Designing a Helical Minibinder Against a DUF86 Domain Protein

The target is a bacterial DUF86 domain-containing protein, and the binder is a 74-residue minibinder. The site poses a mixed chemical problem. Its helices present greasy side chains such as methionine, valine and leucine, but acidic and basic residues sit close by, and neighboring loops expose polar backbone. A binder must therefore bury nonpolar surface without leaving charges and hydrogen-bonding groups unsatisfied. Structures and binding outcomes alike are computed from modelled interfaces; nothing here has been measured.

Target sequence: MRSEITDLALRDILHHIDLATEFVANTDLVVFKNDLRTLYAVTRCLEIISEASRRVANDVKIRHPSIGWRQIAAAGNVYRHDYEDVAAQMVWDTVHRALPALRAAVSRELADKLQSPVPPHTHRGTPPPPVDG
Starting binder, the first reference: DEIKRLFKELQKHPEKIAEIGEKLEKLLEELEKEPSGSESERKERRVLRAYLDQMMWAYGNSPEAQARARAARQ

The predicted pose of the binder on its target:
């Protein structure tokens, strides 16, 4: 049974892939390298994706062996002063070369969750949940 | 230094990910073996490792790279 933690992590990954993709959709590499605001925003998306990937259950990762889950989880803060020209190119290439495959895997897993073991659309007389506040 | 040059070479030639990635891994392993005296040197090694990991994500785990690896084994 896949946990709620894994479901939330997959949704976080998908959301931030789409944000990062949108942030660079109408730009090119030269403009991107000179746009620190966009570079930092995309970098933050990649950091969130990395953190969320560590919360994804191993059975999901095994179903998608072409995804470098270890590399994604190990990616840290790569934007130090000494390597800024390397970092911008690397962020650009990650978005354009790596994120599409991750998106496809995450989207497939989320689509399979619509068929969870909990009976879909079964209203067995369950009362509305109590309101805590 | 040579590690930074290899990072840049990989970005120009992503098809060399297996060759250059192996060279980078070996260089980083040798750096990590040396007893570092300063905290600054240890932080730099961690940053270089993070760069390698992210480059392996960007260039090494595409469906094309996996298909090439399977074809080479068979």

Each variant below is compared with the reference, meaning the best design so far.

1. The first variant combines Gln11Ile, Tyr51Phe and Gln54Tyr. In the reference, binder Gln11 hydrogen-bonds to the backbone of target Val86 and packs on Val86 and Gln89. Tyr51 hydrogen-bonds to the backbone of Val78 and lies against Val78, Tyr83, Val86 and Met90, while Gln54 packs on Val78 and Met90. The binder with these substitutions should bind the target less avidly than the reference, which stays in place. The new side chains are not placed clearly enough to read their contacts. One plausible reason is that Ile11 and Phe51 lack the polar groups that made the two hydrogen bonds.

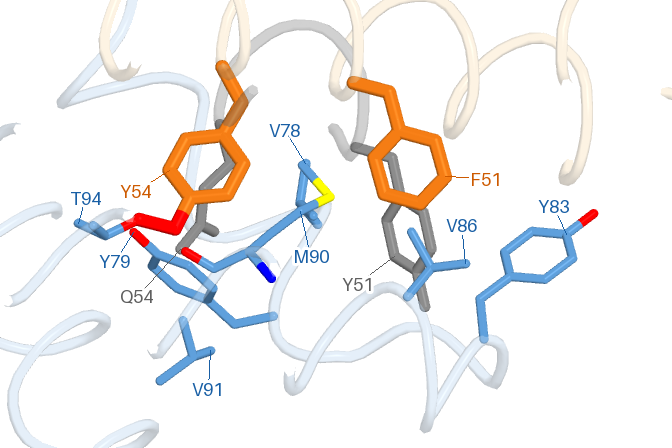
Close-up of Gln54Tyr and Tyr51Phe near target Val78, Tyr83 and Met90, with the old side chains gray, the new ones orange and the target's residues blue. Each close-up shows one of several predicted models, with close polar atoms joined by dashes; the description keeps to bonds found in a majority of the models.

2. The next variant carries Tyr59Leu, Pro63Asn and Gln66Met. Binder Tyr59 hydrogen-bonds to target Asp93 and packs on Asp93 and Arg97. Pro63 has no steady contact, and Gln66 only grazes target Ser66. Carrying the three substitutions, the modelled complex appears less stable than the reference, which is kept. The new contacts cannot be read with confidence. Leucine cannot hydrogen-bond through its side chain, so the loss of the Tyr59 bond to Asp93 may contribute.

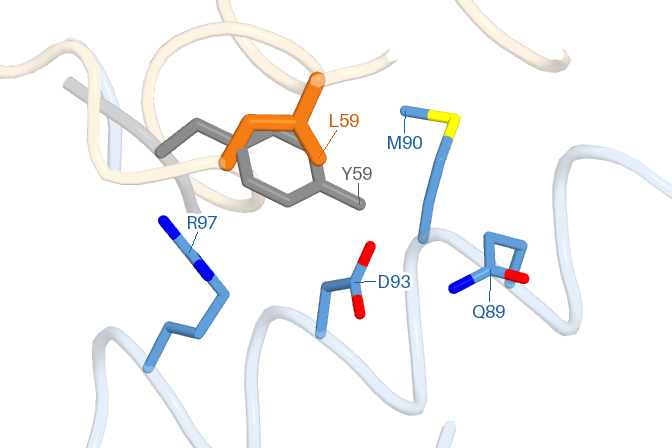
Close-up of Tyr59Leu with target Gln89, Met90, Asp93 and Arg97.

3. Met55Ser is tested alone. Binder Met55, on helix 3, packs on target Met90. If this substitution is made, the binder is predicted to bind the target better, and the variant becomes the reference. Ser55 makes only slight contact with Met90, but binder Phe7 now packs there and Lys4 packs on Val86. The smaller serine may leave room for Phe7 at Met90, so that giving up one contact allows another.

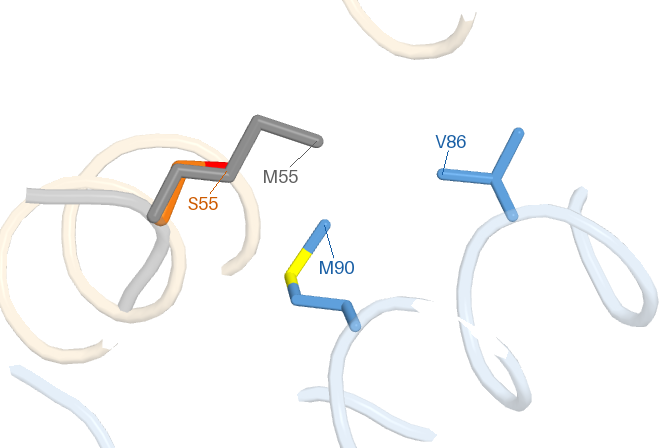
Close-up of Met55Ser with target Val86 and Met90.

4. Lys43Glu and Ala50Ser are made together. Lys43 has no steady target contact, and Ala50 lies only lightly against target Asn77 and Val78. The predicted affinity is flagged up, and both substitutions are carried forward. Neither new side chain changes its own listed contacts. Elsewhere, Lys4 gains a hydrogen bond to the backbone of Asp82 and gives up its packing on Val86. These contacts do not explain the gain, nor do they show which substitution matters.

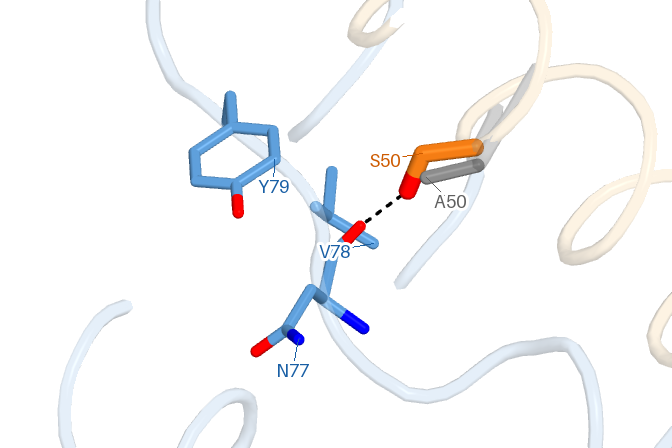
Close-up of Ala50Ser with target Asn77, Val78 and Tyr79.

5. Val47Ala shortens a side chain that has no steady target contact in the current reference. One would call this substitution neutral for predicted binding, and the reference stays as it was. Ala47 packs on target Arg80, as does binder Tyr51, while Ala58 loses its packing on Asp93. These small gains and losses may offset one another.

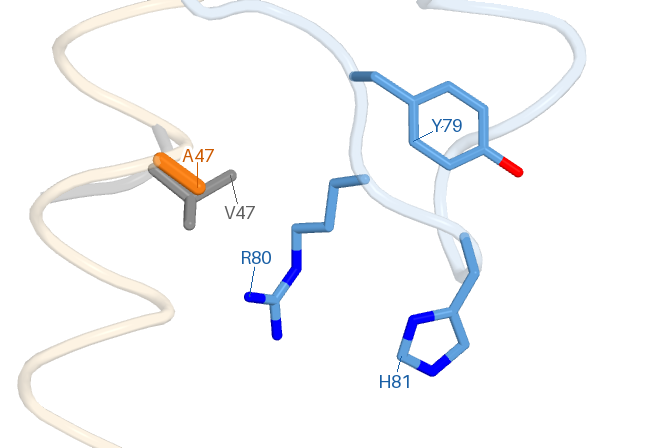
Close-up of Val47Ala with target Tyr79, Arg80 and His81.

6. Lys8Ala removes a charged side chain from helix 1. Binder Lys8 forms a salt bridge with target Asp85 and packs on Val86. Predicted binding, given Lys8Ala, drops, and the reference is retained. Ala8 has no steady target contact. Since this is the only substitution, the result points to Lys8 itself: alanine has neither the positive charge to pair with Asp85 nor the length to cover Val86.

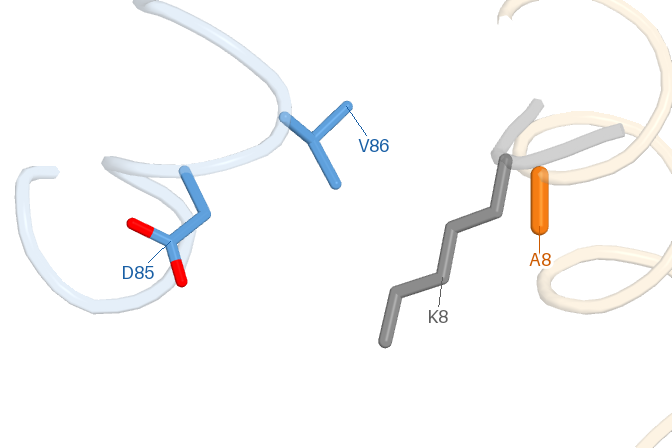
Close-up of Lys8Ala with target Asp85 and Val86.

7. Asp53Asn and Gln54Phe change neighboring residues. Binder Asp53 packs on target Ala74 and Ala75. Gln54 packs on Ala75 and Met90 and hydrogen-bonds to Thr94. The binder with both substitutions should bind the target less avidly than the reference, which does not change. Asn53 hydrogen-bonds to the backbone of Ala74, and Phe54 packs on Leu46, Ala75, Val78, Met90 and Thr94. However, binder Trp57 loses its packing on Leu46, Ile49 and Ala75, gaining only Leu102. The bulky Phe54 may displace Trp57, so its own added contacts come at a cost.

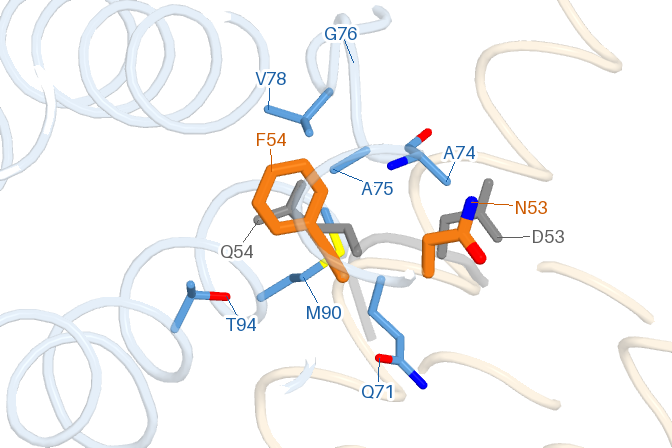
Close-up of Gln54Phe and Asp53Asn with target Ala74, Ala75, Val78, Met90 and Thr94.

8. Leu48Val makes a small change to a nonpolar side chain. Binder Leu48 packs on target Tyr83. Carrying Leu48Val, the modelled complex appears far less stable than the reference, which remains in use. Val48 has no steady target contact. Binder Val47 now packs on Tyr83 and Gln11 on Val86, but Lys4 loses both its packing on Tyr83 and its hydrogen bond to the backbone of Asp82, and Phe7 leaves Val86. Valine is shorter than leucine and probably cannot reach Tyr83 as well.

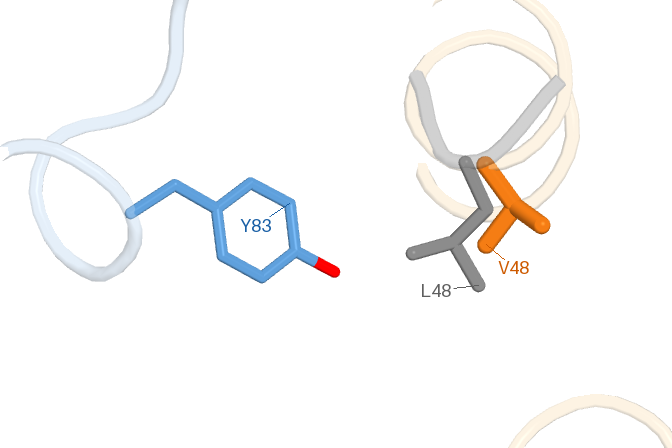
Close-up of Leu48Val with target Tyr83.

9. Ala58Pro and Ser62Lys are introduced together. Binder Ala58 packs on target Asp93 and Thr94 from helix 3, while Ser62, in the following loop, lightly touches Arg97. If both substitutions are made, the binder is predicted to bind the target much worse, and the reference is unchanged. The new side chains have no reliable placement. Proline disfavors the interior of a helix because it lacks a backbone N–H, so distortion of helix 3 is a likely contributor, though Ser62Lys is not separated from it.

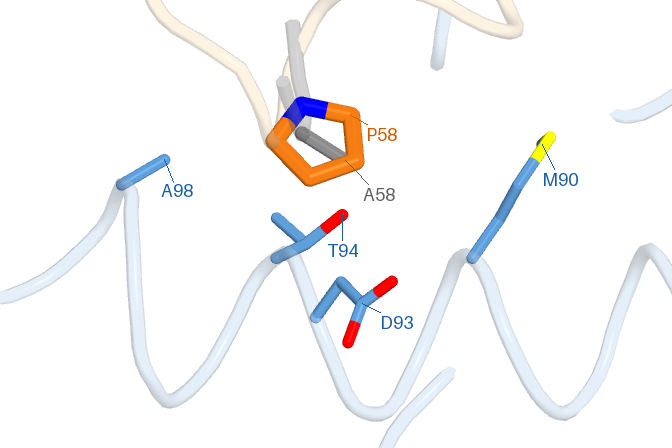
Close-up of Ala58Pro with target Met90, Asp93, Thr94 and Ala98.

10. Glu44Arg is paired with Asp53Asn, the latter seen before in variant 7. Binder Glu44 makes slight contact with target Tyr83, and Asp53 packs on Ala74 and Ala75. The predicted affinity is flagged up, so the pair enters the reference. Arg44 packs on Arg80, Asn53 hydrogen-bonds to the backbone of Ala74, and Tyr51 gains packing on Ala87, while Gln54 loses Ala75. The neutral Asn53 may suit the backbone there, but it made the same bond in variant 7, so that contact alone does not account for the gain.

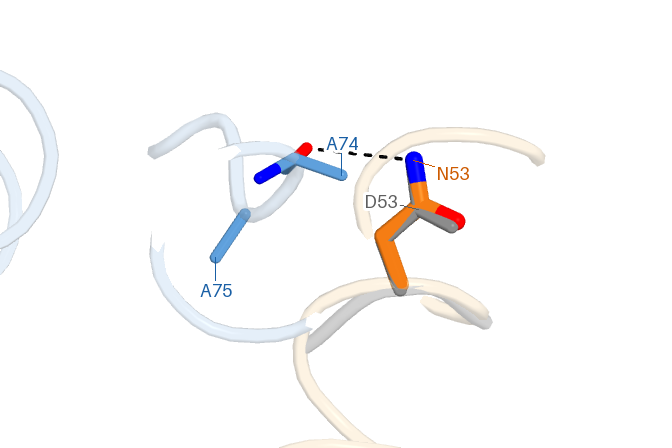
Close-up of Asp53Asn with target Ala74 and Ala75.

11. Lys8Ser and Tyr51Asp alter two helices at once. Binder Lys8 now packs on target Val86. Tyr51 hydrogen-bonds to the backbone of Val78 and Arg80 and packs on Tyr83, Ala87 and Met90. One would call this pair unfavorable for predicted binding, and the reference stands. Ser8 barely reaches Val86. Asp51 forms a salt bridge with Arg80 and still packs on Met90, but Lys4 loses its contacts with Asp82 and Tyr83, and Asp1 its hydrogen bond to Tyr83. A small acidic side chain probably cannot replace the broad aromatic surface of tyrosine, even with a new ion pair.

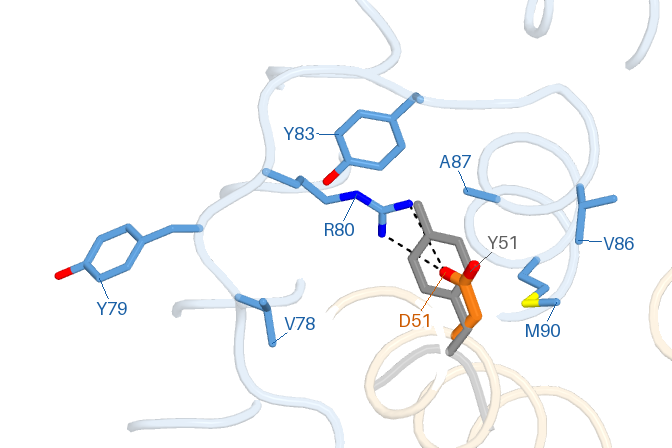
Close-up of Tyr51Asp with target Val78, Arg80, Tyr83, Ala87 and Met90.

12. Val47Ala returns, now with Gln54Leu and Asn61Gly. Binder Val47 packs on target Val78 and Arg80, Gln54 packs on Met90 and hydrogen-bonds to Thr94, and Asn61 lightly touches Ser66, Gly68 and Gln71. Predicted binding, given the three substitutions, rises, and all are carried forward. Ala47 packs on Tyr79, Arg80 and His81, Leu54 packs on Met90, Val91 and Thr94, and Gly61 has no steady contact. Ile3, Phe7 and Ser40 gain contacts with Tyr83, Met90 and His81, respectively, although Lys4, Ser50 and Tyr51 each lose a hydrogen bond to target backbone. Nonpolar Leu54 may suit Met90 and Val91 better than glutamine, but the variant does not isolate it.

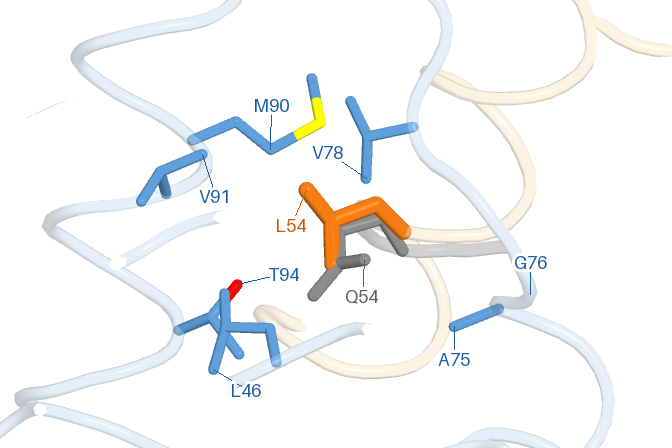
Close-up of Gln54Leu with target Met90, Val91 and Thr94.

13. Lys4Met and Ala58Leu both introduce larger nonpolar character. Binder Lys4 packs on target Tyr83 and Val86, and Ala58 on Thr94. The binder with both substitutions should bind the target far less avidly than the reference, which is kept. Met4 retains both contacts, while Leu58 packs on Asp93 instead of Thr94. Asp1 and Ile3 lose their contacts with Tyr83, and Pro14 leaves Arg97. A bulky nonpolar side chain beside charged Asp93 is a plausible liability, though Lys4Met may share the blame.

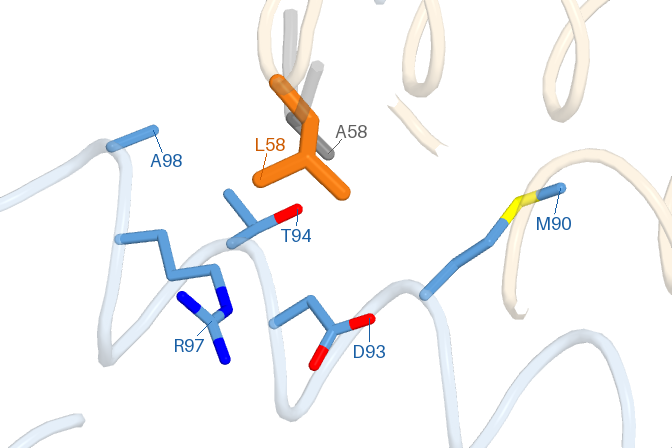
Close-up of Ala58Leu with target Met90, Asp93, Thr94 and Arg97.

14. Gln11Glu, Met56Leu and Ala58Asn are combined. Binder Gln11 hydrogen-bonds to the backbone of target Val86 and packs on Gln89, Met56 packs on Gln71, and Ala58 packs on Thr94. Carrying these substitutions, the modelled complex appears far less stable than the reference, which is unchanged. Glu11 keeps Gln89 but loses the hydrogen bond, and Leu56 hardly meets Gln71. Asn58 hydrogen-bonds to Thr94 and the backbone of Met90, and Lys8 regains its salt bridge with Asp85. With such contacts gained, the size of the predicted loss is not explained.

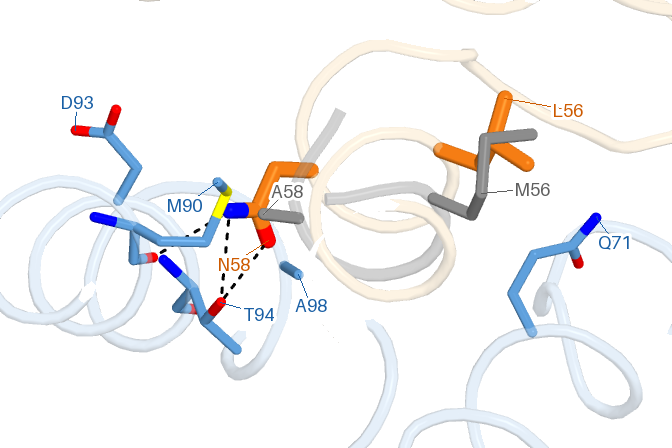
Close-up of Ala58Asn and Met56Leu with target Gln71, Met90, Asp93 and Thr94.

15. Pro14Lys, Arg44Ile and Leu54Pro form the next variant. Binder Pro14 packs on target Arg97. Arg44 packs on His81, forms a salt bridge with Asp82 and hydrogen-bonds to Tyr83, while Leu54 packs on Met90, Val91 and Thr94. If all three substitutions are made, the binder is predicted to bind the target much worse, and the reference stays. None of the new contacts can be assigned reliably. Proline within helix 3 is again a likely source of trouble, but the other two changes cannot be excluded.

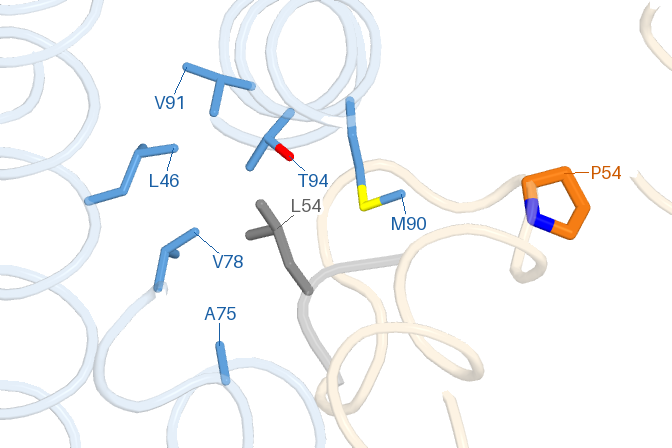
Close-up of Leu54Pro, with the variant laid onto the earlier design's pose, near target Met90, Val91 and Thr94.

16. Lys4Met reappears with Leu54Ile and Tyr59Asn. Binder Lys4 packs on target Tyr83 and Val86, Leu54 on Met90, Val91 and Thr94, and Tyr59 on Asp93 and Arg97, with a hydrogen bond to Asp93. The predicted affinity is flagged sharply down, and the reference is retained. Met4 keeps its contacts. Ile54 shifts to Ala75, Val78 and Met90, and Asn59 hydrogen-bonds to Arg97 but no longer contacts Asp93. Asparagine lacks tyrosine's aromatic surface, which may explain part of the loss.

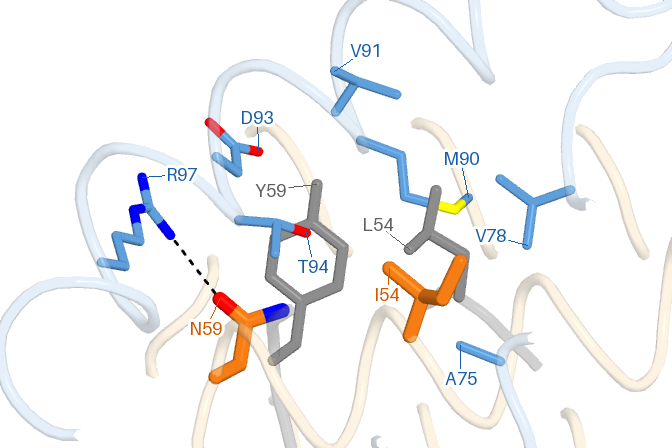
Close-up of Leu54Ile and Tyr59Asn with target Met90, Val91, Thr94, Asp93 and Arg97.

17. Ser62Thr is a single substitution in the loop after helix 3. Binder Ser62 only brushes target Ser66. One would call Ser62Thr favorable for predicted binding, and it joins the reference. Thr62 packs on Arg97 and Ala98. Nearby, the backbone of Gly61 hydrogen-bonds with that of Gly68, Pro63 packs on Ala101, and Gln66 packs on target Ser66, while Met56 loses Gln71 and Trp57 loses Ala98. Threonine's additional methyl group probably helps to cover the target surface while keeping the hydroxyl.

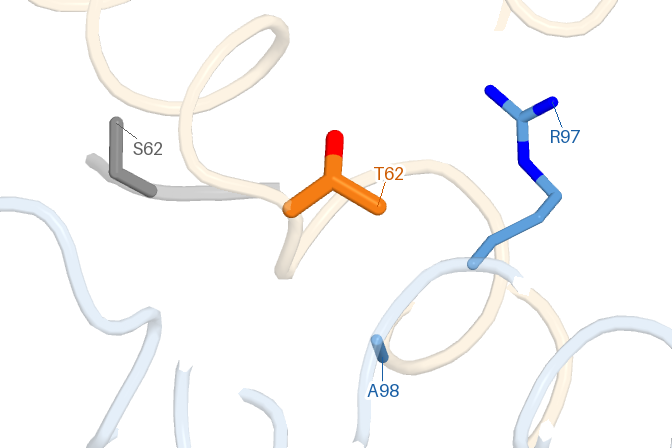
Close-up of Ser62Thr, with the old binder laid onto the new pose, near target Arg97 and Ala98.

18. Ser50Gly and Gly61His are made together. Binder Ser50 packs on target Val78 and hydrogen-bonds to the backbone of Tyr79, while Gly61 makes its backbone hydrogen bond with Gly68. Predicted binding, given both substitutions, drops sharply, and the reference is unchanged. Gly50 only skims Ala74 and Ala75. His61 packs on Gly68 and hydrogen-bonds to Gln71, but Ile3 and Phe7 lose Tyr83, and Ser40 loses His81. Glycine has no side chain to replace Ser50's hydrogen bond, a likely part of the cost.

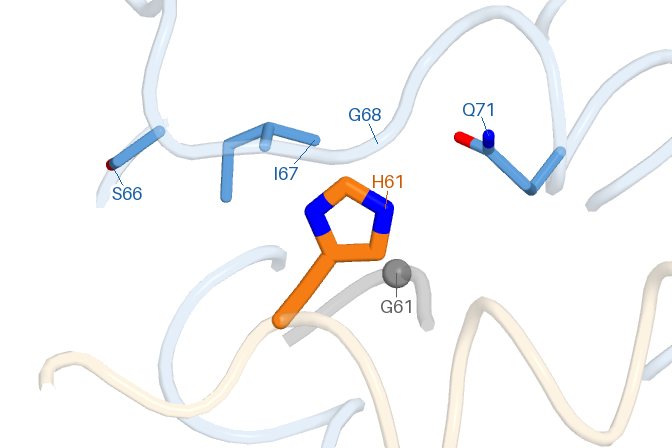
Close-up of Gly61His with target Ser66, Ile67, Gly68 and Gln71.

The best design overall is variant 17. It differs from the start by Lys43Glu, Glu44Arg, Val47Ala, Ala50Ser, Asp53Asn, Gln54Leu, Met55Ser, Asn61Gly and Ser62Thr, and is predicted to bind far better.

Final binder sequence: DEIKRLFKELQKHPEKIAEIGEKLEKLLEELEKEPSGSESERERRRALRSYLNLSMWAYGGTPEAQARARAARQ

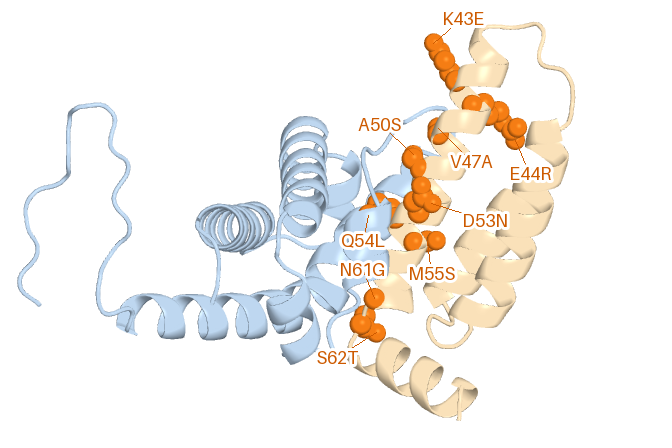
The whole final complex, with the target pale blue, the binder pale orange and the side chains that differ from the start shown as orange spheres.

What This Target Wants from a Binder

The predictions favor a helix 3 that combines nonpolar packing with selective polar contacts. The clearest lessons come from single substitutions: keep Leu48 against target Tyr83, use small Ser55 near Met90, and place Thr62 over Arg97 and Ala98. On helix 1, Lys8 is worth keeping for its reach to Val86 and its possible pairing with Asp85. Ala47 is acceptable, having been neutral when tested alone.

Other lessons are less certain because changes came together. Leu54 appears in the best design, whereas variants with tyrosine, phenylalanine, isoleucine or proline there fare worse. Tyrosine is favored at 51 and 59, where it joins aromatic packing to hydrogen bonding, and small alanine at 58. Gln11, Arg44, Ser50 and Asn53 supply polar contacts around the nonpolar center, and Gly61 offers its backbone to Gly68. Trp57 makes the broadest nonpolar contact but was never substituted, so its importance is inferred from the model alone.

The predictions advise against proline within helix 3, extra bulk at position 58 and the loss of Lys8's charge. They also caution that a new contact is no guarantee of better binding: several variants gain a salt bridge or hydrogen bond and still rank lower, often as contacts elsewhere are lost.